# Nanobody variants against a Liberibacter lysozyme

The target is lysozyme from Candidatus Liberibacter solanacearum.

Target sequence: MAITEQQADDLLKWDVSKCLSQVFTVSPILIHAGENRISAIGDFVFNFGIGRYRASALRKCVDAEDWVTASHEIRKWVFAGGKKLNGLVLRGEVEAELLLKN

Starting nanobody: EVQLLESGGGEVQPGGSLRLSCAASGFTLSSYIASWYRQAPGKQREWVSTILLNGVTFYAESVKGRFTISRDNAKNTLYLQMSSLRAEDTAVYYCATFLIRLIGGRFIFVASYWGQGTLVTVKP

Predicted starting complex, target first:
């Protein structure tokens, strides 16, 4: 049974909102850190989960507003199931770039 | 045409209350992240409060316990209930809405809308 384009769009909006709720609860500084930084960390949490973010050196850098160090930390996250994935490497480079924009 | 129109600003005594409204037209407010910002004369715009699509709310430390953000989906309107007002709350208050989509596995801000602002003055 196919869903409509509007139904698919609504599901994606709820998933994004759930992810951002988790992000803003853990790192409230991000609420006003700008669209690029919100996008970078939202994207990271969507890929790796809030638990890994909460426990990470990345989260500490974000909370300290140390965007340069945060950009280095976010690039390190390139493994899934013990395997380095090219998609995660590319994701990390884009997110690192976004953390340095503002 | 997209519009955000703030109202409800005015003069108030210290300790008083005001309710700000932000009427949205041209889009469904509940599908957007919605926020209040304020700008005092000579200062940079500062974030006040945000409500997410799922109803979760966040507040700046300076306003926690005094301000309440809410949304009425039937009226397509965002609110800021302000109480225990102080002189430092004097500012032009802006509502803003943001649409974020997941595009190519990335969160992208695809729309940002801002109102013109409403002035709140807390008398000395």
């Amino acid at each position: 049974m196919a869903i409509t384009e509007q139904q698919a769009d609504d599901l994606l909006k709820w998933d994004v909102s759930k992810c951002l709720s988790q992000v803003f609860t853990v790192s409230p500084i991000l609420i006003h850190a700008g669209e690029n930084r919100i996008s970078a960390i939202g994207d990271f949490v969507f890929n790796f989960g809030i638990g890994r973010y909460r426990a990470s050196a990345l989260r500490k850098c974000v909370d300290a507003e140390d965007w340069v160090t945060a950009s280095h930390e976010i690039r390190k996250w390139v493994f899934a199931g013990g395997k380095k994935l090219n998609g995660l490497v590319l994701r990390g480079e884009v997110e690192a770039e976004l953390l340095l924009k503002n | 045409e997209v519009q955000l129109l703030e109202s409800g600003g005015g003069e108030v005594q210290p300790g008083g209350s005001l309710r700000l409204s932000c009427a949205a037209s041209g889009f469904t407010l509940s599908s957007y992240i919605a926020s209040w910002y304020r700008q005092a004369p000579g200062k940079q715009r500062e974030w006040v409060s945000t409500i997410l699509l799922n109803g979760v709310t966040f507040y700046a430390e300076s306003v926690k316990g005094r301000f309440t953000i809410s949304r009425d989906n039937a009226k397509n309107t965002l609110y800021l209930q302000m109480s225990s007002l102080r002189a430092e709350d004097t500012a032009v208050y802006y509502c803003a809405t943001f649409l974020i989509r997941l595009i190519g596995g990335r969160f992208i801000f695809v729309a940002s809308y801002w109102g013109q602002g409403t002035l709140v003055t807390v008398k000395p």

Nothing here has been measured; all structures and effects on binding are computed predictions.

## L52W

What happens if the binder's Leu52, which rests against target Ser21 and Phe24 from CDR2, becomes tryptophan?

Predicted affinity is far lower, and the starting design remains the incumbent. The variant has no reliable modelled position on the target. The indole ring is probably too bulky for the space leucine occupies.

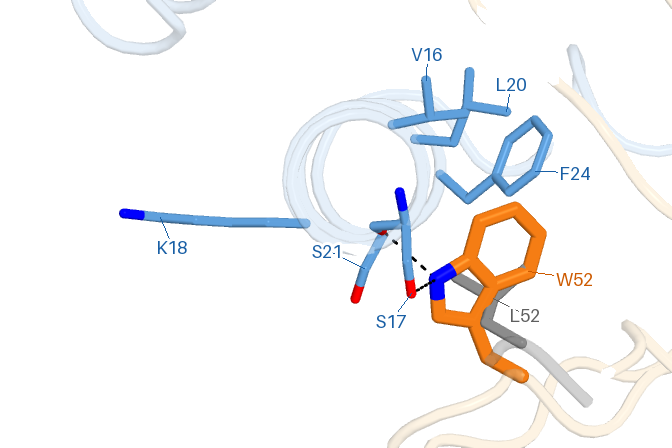
L52W near target Ser21 and Phe24, with the old side chain in gray, the new one in orange and target residues in blue. Only one of the repeated predictions is pictured each time, with dashes for its possible hydrogen bonds; the description keeps to bonds found in a majority of the models.

## F98Y

Phe98 in the binder's CDR3 only grazes target Glu35. Does tyrosine make a difference?

The variant ranks about the same and is not kept. Tyr98 also just brushes Glu35, so its hydroxyl seems to find no useful partner. Elsewhere, binder Arg106 gains contact with target Asp43.

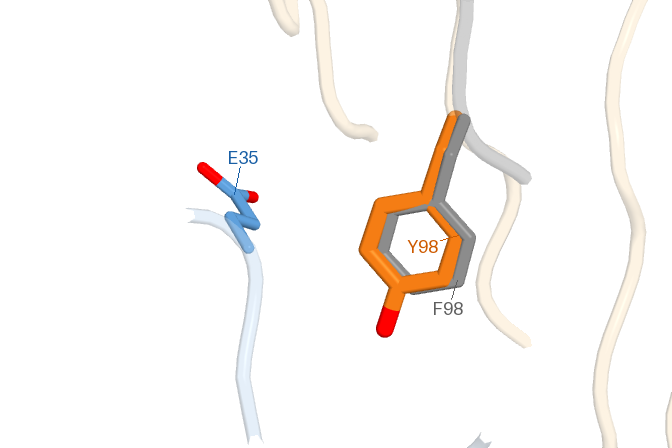
F98Y beside target Glu35.

## F58M

How does methionine fare in place of the binder's Phe58, a CDR2 residue lying against target Phe24 and Ile31?

It is predicted to bind far more weakly, and the incumbent stays. No dependable arrangement of the complex emerges. Methionine is hydrophobic too, but its flexible chain may be a poor substitute for a flat ring on this nonpolar patch.

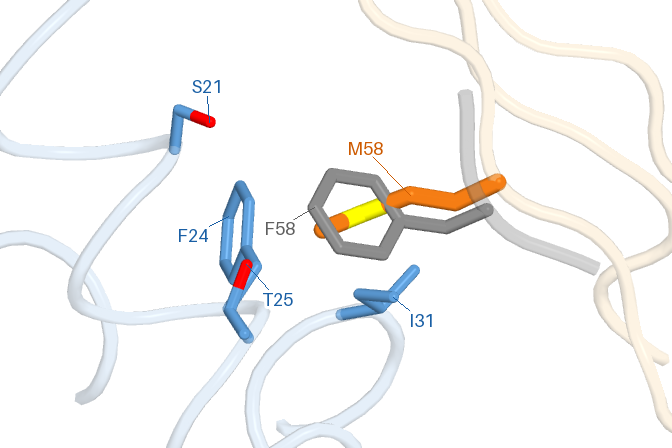
F58M with target Phe24 and Ile31.

## F107A

The binder's Phe107, in CDR3, sits among target Val16, Cys19, Leu20, Ser39, Gly42 and Phe46, and makes a backbone hydrogen bond to Ser39. What does alanine do here?

Predicted affinity decreases sharply, so the edit is dropped. The variant cannot be placed with confidence. A methyl group presumably leaves most of this largely hydrophobic pocket empty.

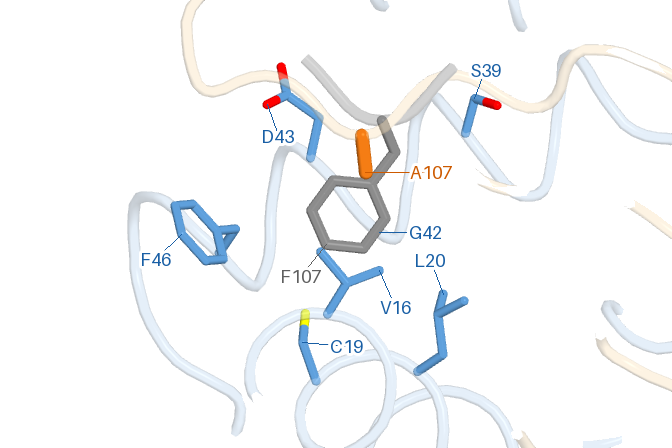
F107A among target Val16, Leu20, Gly42 and Phe46.

## L53V

In CDR2, binder Leu53 touches target Lys13 and Ser17, with a backbone hydrogen bond to the latter. What follows from shortening it to valine?

The modelled interaction gets stronger, and this variant becomes the incumbent. Val53 keeps the backbone bond but gives up the packing, while neighbouring binder Asn54 gains packing and a further hydrogen bond with Ser17. The smaller side chain may let the loop settle better against the target helix.

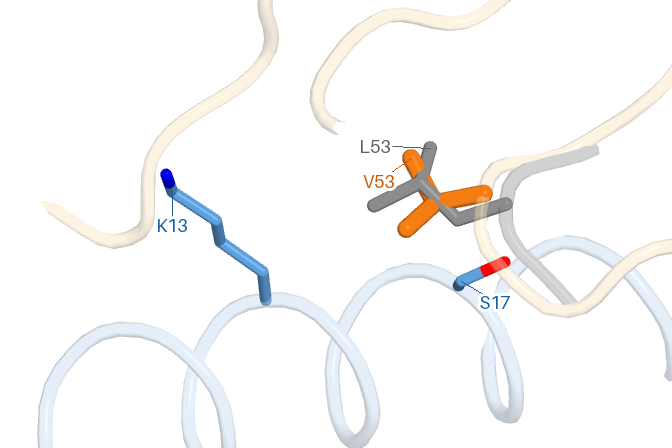
L53V next to target Lys13 and Ser17.

## F58Y

What if binder Phe58 keeps its ring against target Phe24 and Ile31 but gains a hydroxyl as tyrosine?

The variant ranks worse than the incumbent and is set aside. Tyr58 retains both contacts and adds a hydrogen bond to the backbone of target Ser21, so the contacts do not explain the loss. One possibility is that stripping water from the hydroxyl costs more than the bond returns.

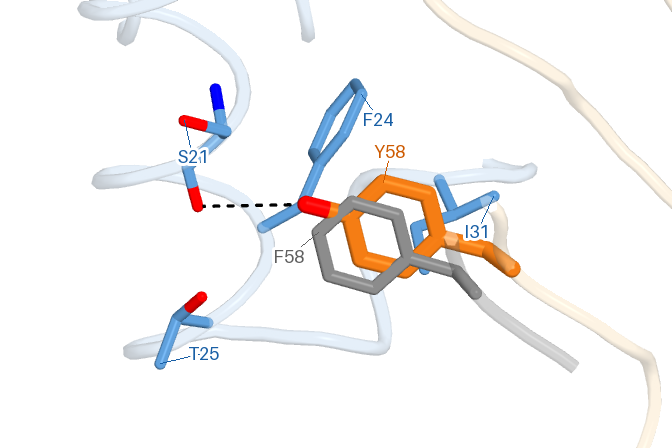
F58Y with target Ser21, Phe24 and Ile31.

## F58M

With Val53 now in the binder, how does methionine compare with its Phe58 at target Phe24 and Ile31?

Predicted affinity is again much lower, and phenylalanine stays. The complex is as hard to place as before. The same result in both backgrounds suggests that the patch needs the ring's shape as well as its hydrophobicity.

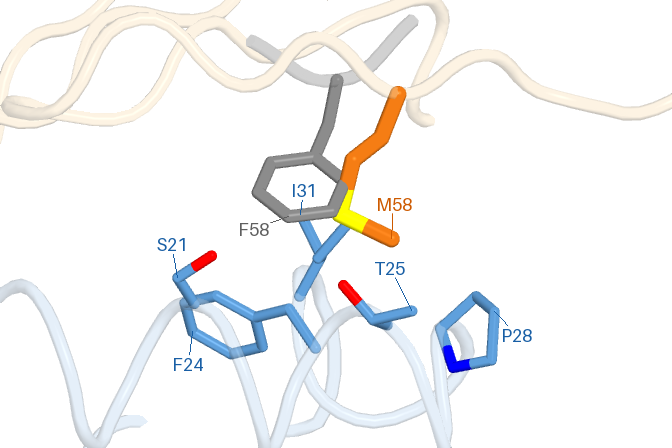
F58M near target Phe24, Pro28 and Ile31.

## F98S

In the incumbent, binder Phe98 has no consistent contact with the target. Does exchanging it for serine matter?

Predicted affinity increases, and F98S is carried forward alongside L53V. Ser98 itself only skims target Glu35, but binder Ser112 now forms a hydrogen bond with that glutamate. Removing the ring may give this part of CDR3 room to approach.

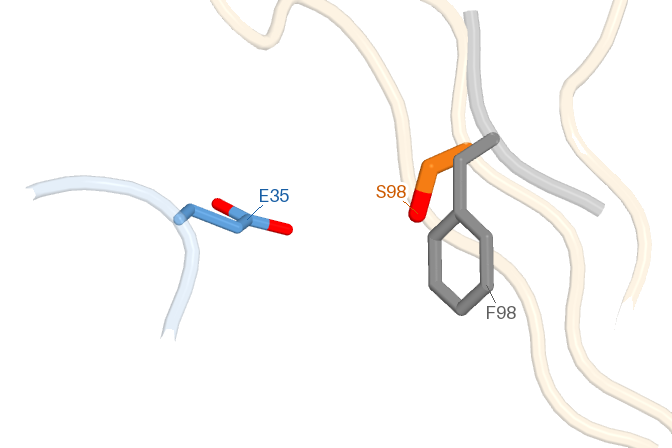
F98S beside target Glu35.

## S31R

Binder Ser31, in CDR1, lightly touches target Lys13. What is the effect of arginine there?

The variant is predicted to bind more weakly and is not adopted. Arg31 forms a salt bridge with target Asp10, but also brings its positive charge close to Lys13. That repulsion plausibly outweighs the new pairing.

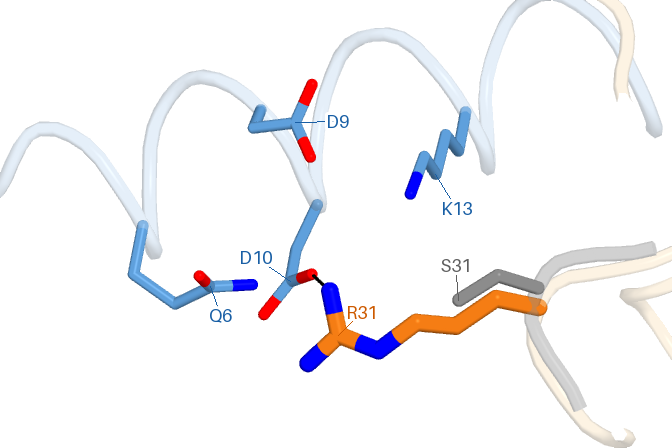
S31R with target Asp10 and Lys13.

## L52Y

The binder's Leu52 now lies against target Leu20, Ser21 and Phe24. How does tyrosine do in its place?

It ranks far worse, leaving the incumbent unchanged. No trustworthy binding geometry is found. As with tryptophan, a large rigid ring probably crowds the target helix.

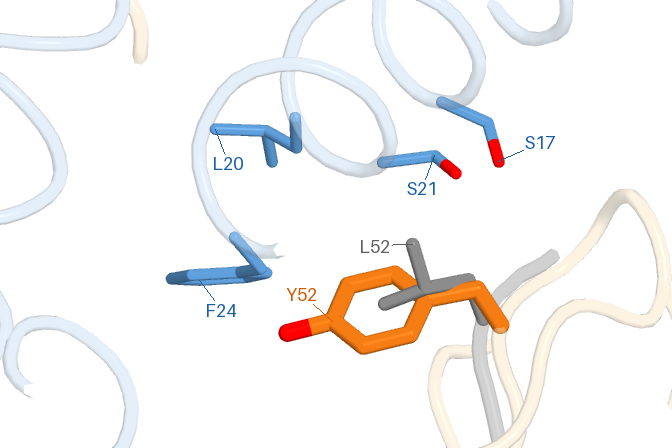
L52Y near target Leu20, Ser21 and Phe24.

## L52P

And what if proline replaces binder Leu52 against target Leu20, Ser21 and Phe24?

The modelled interaction gets much weaker, so leucine is retained. Pro52 scarcely reaches target Ser17. Binder Asn54 loses a hydrogen bond to that serine, and binder Val56 loses contact with target Ser21. New packing of binder Phe58 on target Thr25 and binder Ile100 on target Leu20 does not compensate. Proline likely removes useful nonpolar surface while also distorting CDR2.

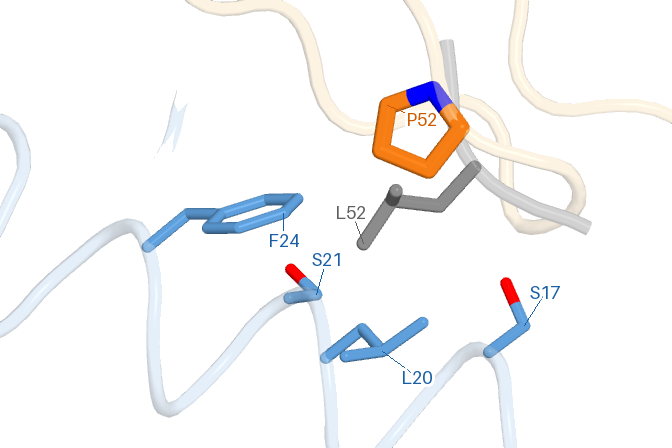
L52P with target Ser17, Leu20, Ser21 and Phe24.

## F107Y

Binder Phe107 occupies the pocket around target Val16, Leu20 and Phe46, now with backbone hydrogen bonds to target Ser39 and Asp43. What does tyrosine change?

Predicted affinity is lower, and the edit is discarded. Tyr107 keeps most of the pocket contacts but loses the packing against Ser39 and the backbone bond to Asp43. Accommodating the hydroxyl may nudge the residue out of position.

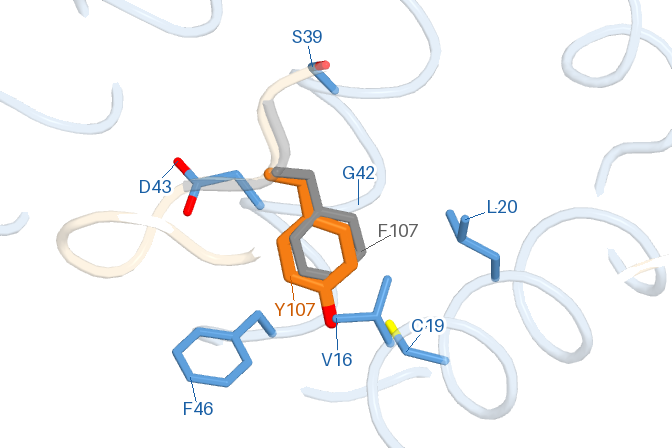
F107Y among target Val16, Ser39, Asp43 and Phe46.

## S98D

Binder Ser98 is just within reach of target Glu35. How does aspartate compare?

Predicted affinity decreases, so serine stays. Asp98 puts a negative charge near that of Glu35, and the likely repulsion suggests that small size alone is not enough here.

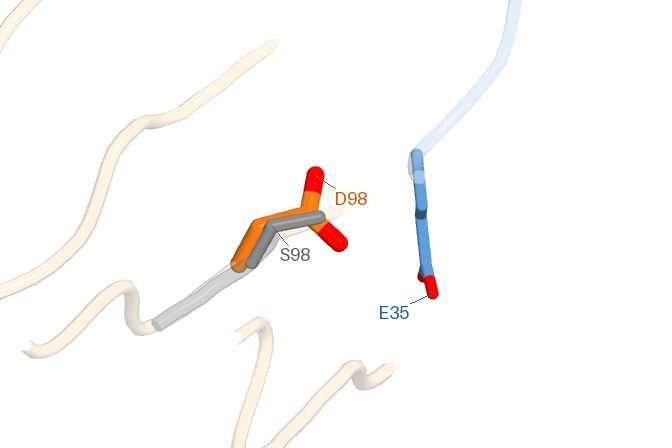
S98D beside target Glu35.

## R101K

In CDR3, binder Arg101 forms a salt bridge with target Asp9. What comes of swapping it for lysine?

The variant is predicted to bind more tightly and takes over as the incumbent. Lys101 makes only glancing contact with Asp9, and the salt bridge is gone. The contacts do not account for this gain.

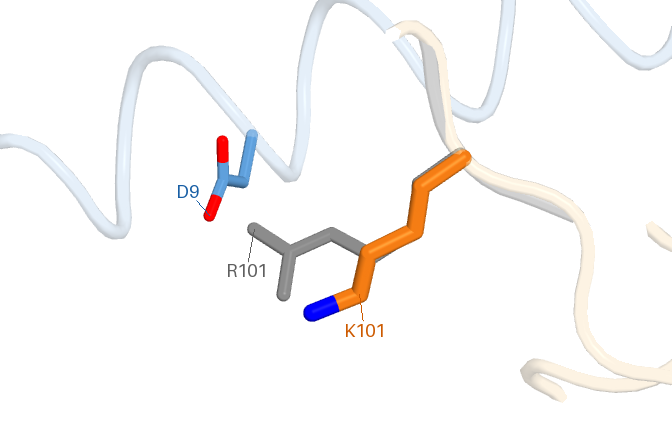
R101K next to target Asp9.

## I100F

The binder's Ile100, also in CDR3, leans on target Val16. What happens with phenylalanine?

Predicted affinity is essentially unchanged, and the incumbent holds. Phe100 instead meets target Leu20, Glu35 and Ile38. Binder Ile33 and Leu102 gain packing with target Leu20 and Val16 respectively, and binder Ser98 hydrogen-bonds to Glu35. Meanwhile, binder Ser31 loses its hydrogen bond to target Lys13, and binder Val56 and Phe58 lose their packing with target Ser21. The gains and losses appear to cancel.

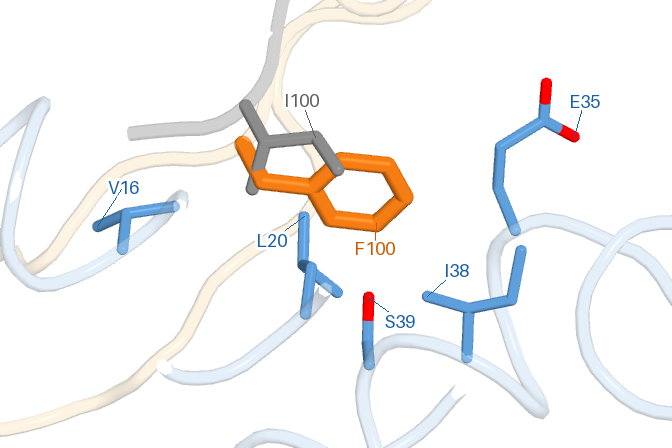
I100F with target Val16, Leu20, Glu35 and Ile38.

## N54R

Binder Asn54 in CDR2 contacts target Trp14 and Ser17, holding the serine through backbone and side-chain hydrogen bonds. How does arginine fare?

It ranks far worse and is not kept. Arg54 lies against target Ser17 and Lys18 without those bonds. Binder Ser31 also loses its bond to target Lys13, and binder Phe58 its contact with target Ser21. A long, positive side chain probably cannot reproduce the short amide's geometry, especially beside a lysine.

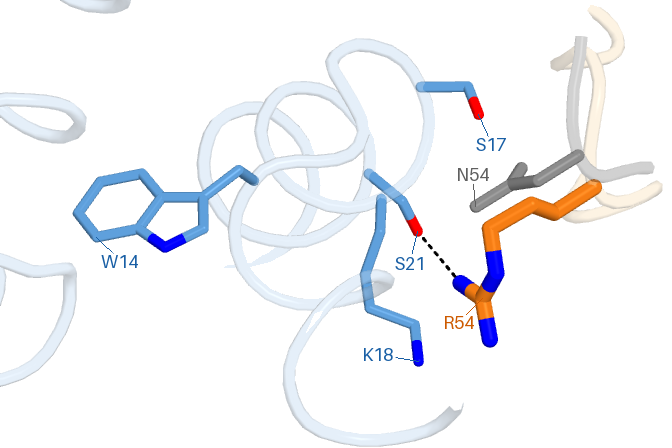
N54R near target Trp14, Ser17 and Lys18.

## F107N

What if asparagine replaces binder Phe107 in the pocket lined by target Val16, Cys19, Leu20 and Phe46?

The modelled interaction gets far weaker, and phenylalanine remains. The variant's position on the target is uncertain. A small polar amide seems unable to stand in for the ring in these nonpolar surroundings.

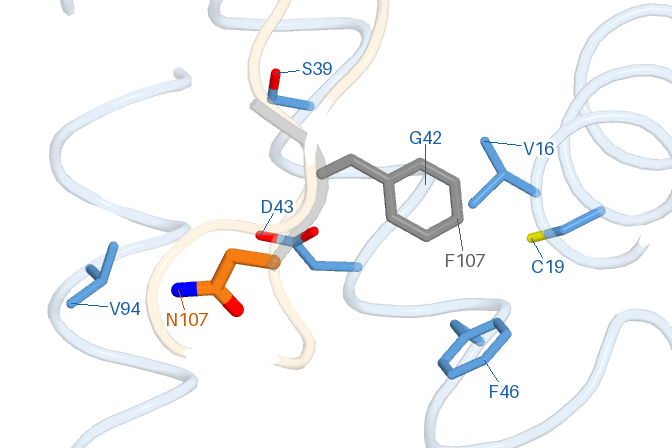
F107N laid onto the earlier design's pose, with target Val16, Cys19 and Phe46.

## I100D

How does the design respond when binder Ile100, resting on target Val16, becomes aspartate?

Predicted affinity is much lower, so isoleucine stays. No convincing complex is obtained. Since phenylalanine is tolerated, the likely problem is placing a charge against a hydrophobic surface.

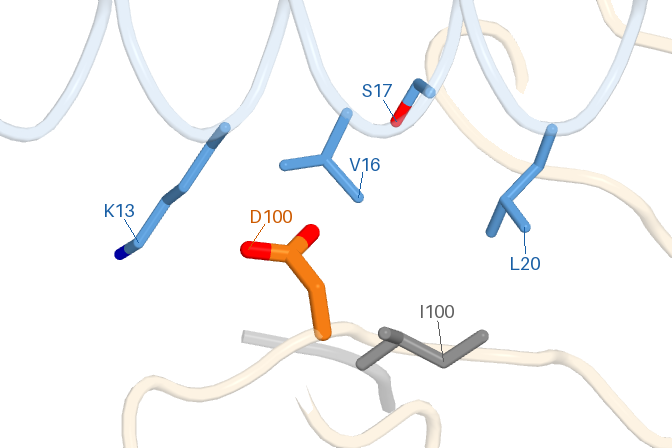
I100D near target Val16 and Leu20.

## L53V+F98S+R101K

The best design overall carries L53V+F98S+R101K. It ranks far better than the start, and its interface is predicted with confidence.

Final sequence: EVQLLESGGGEVQPGGSLRLSCAASGFTLSSYIASWYRQAPGKQREWVSTILVNGVTFYAESVKGRFTISRDNAKNTLYLQMSSLRAEDTAVYYCATSLIKLIGGRFIFVASYWGQGTLVTVKP

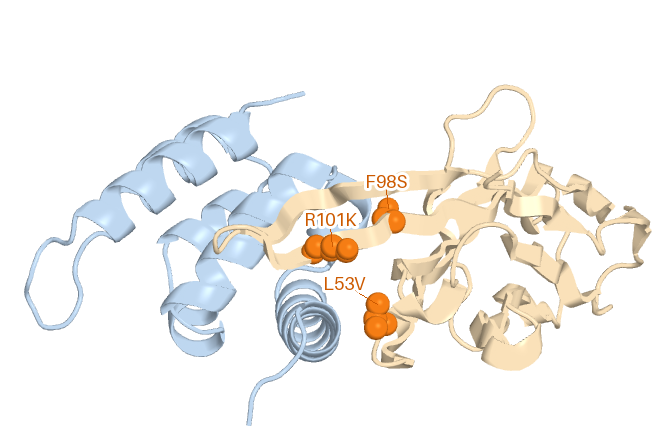
The whole final complex, with the target in pale blue, the binder in pale orange and the side chains changed by L53V+F98S+R101K as orange spheres.

## What does this target want from a binder?

The predictions favor closely fitted hydrophobic side chains against the target's helices. Binder Phe107 fills the pocket around target Val16, Leu20 and Phe46, binder Phe58 covers target Phe24 and Ile31, and binder Leu52 meets target Leu20, Ser21 and Phe24. Every replacement tried at these positions ranks worse. Binder position 100 accepts either isoleucine or phenylalanine. The binder's Trp47, Val56, Leu102, Arg106 and Phe109 add packing, though no variant tests them.

Among polar contacts, the predictions favor short hydrogen-bonding side chains: binder Asn54 at target Ser17, binder Ser31 at target Lys13, and binder Ser112 at target Glu35. In the binder they also prefer valine at 53 and a small, neutral serine at 98, both of which seem to help nearby residues engage. Lysine is preferred to arginine at 101, for unclear reasons.

The edits to avoid in the binder are large rings or proline at 52, loss or hydroxylation of the ring at 58 or 107, aspartate at 98 or 100, and arginine at 31 or 54, near the target's lysines. An added hydrogen bond or salt bridge does not by itself mean higher predicted affinity.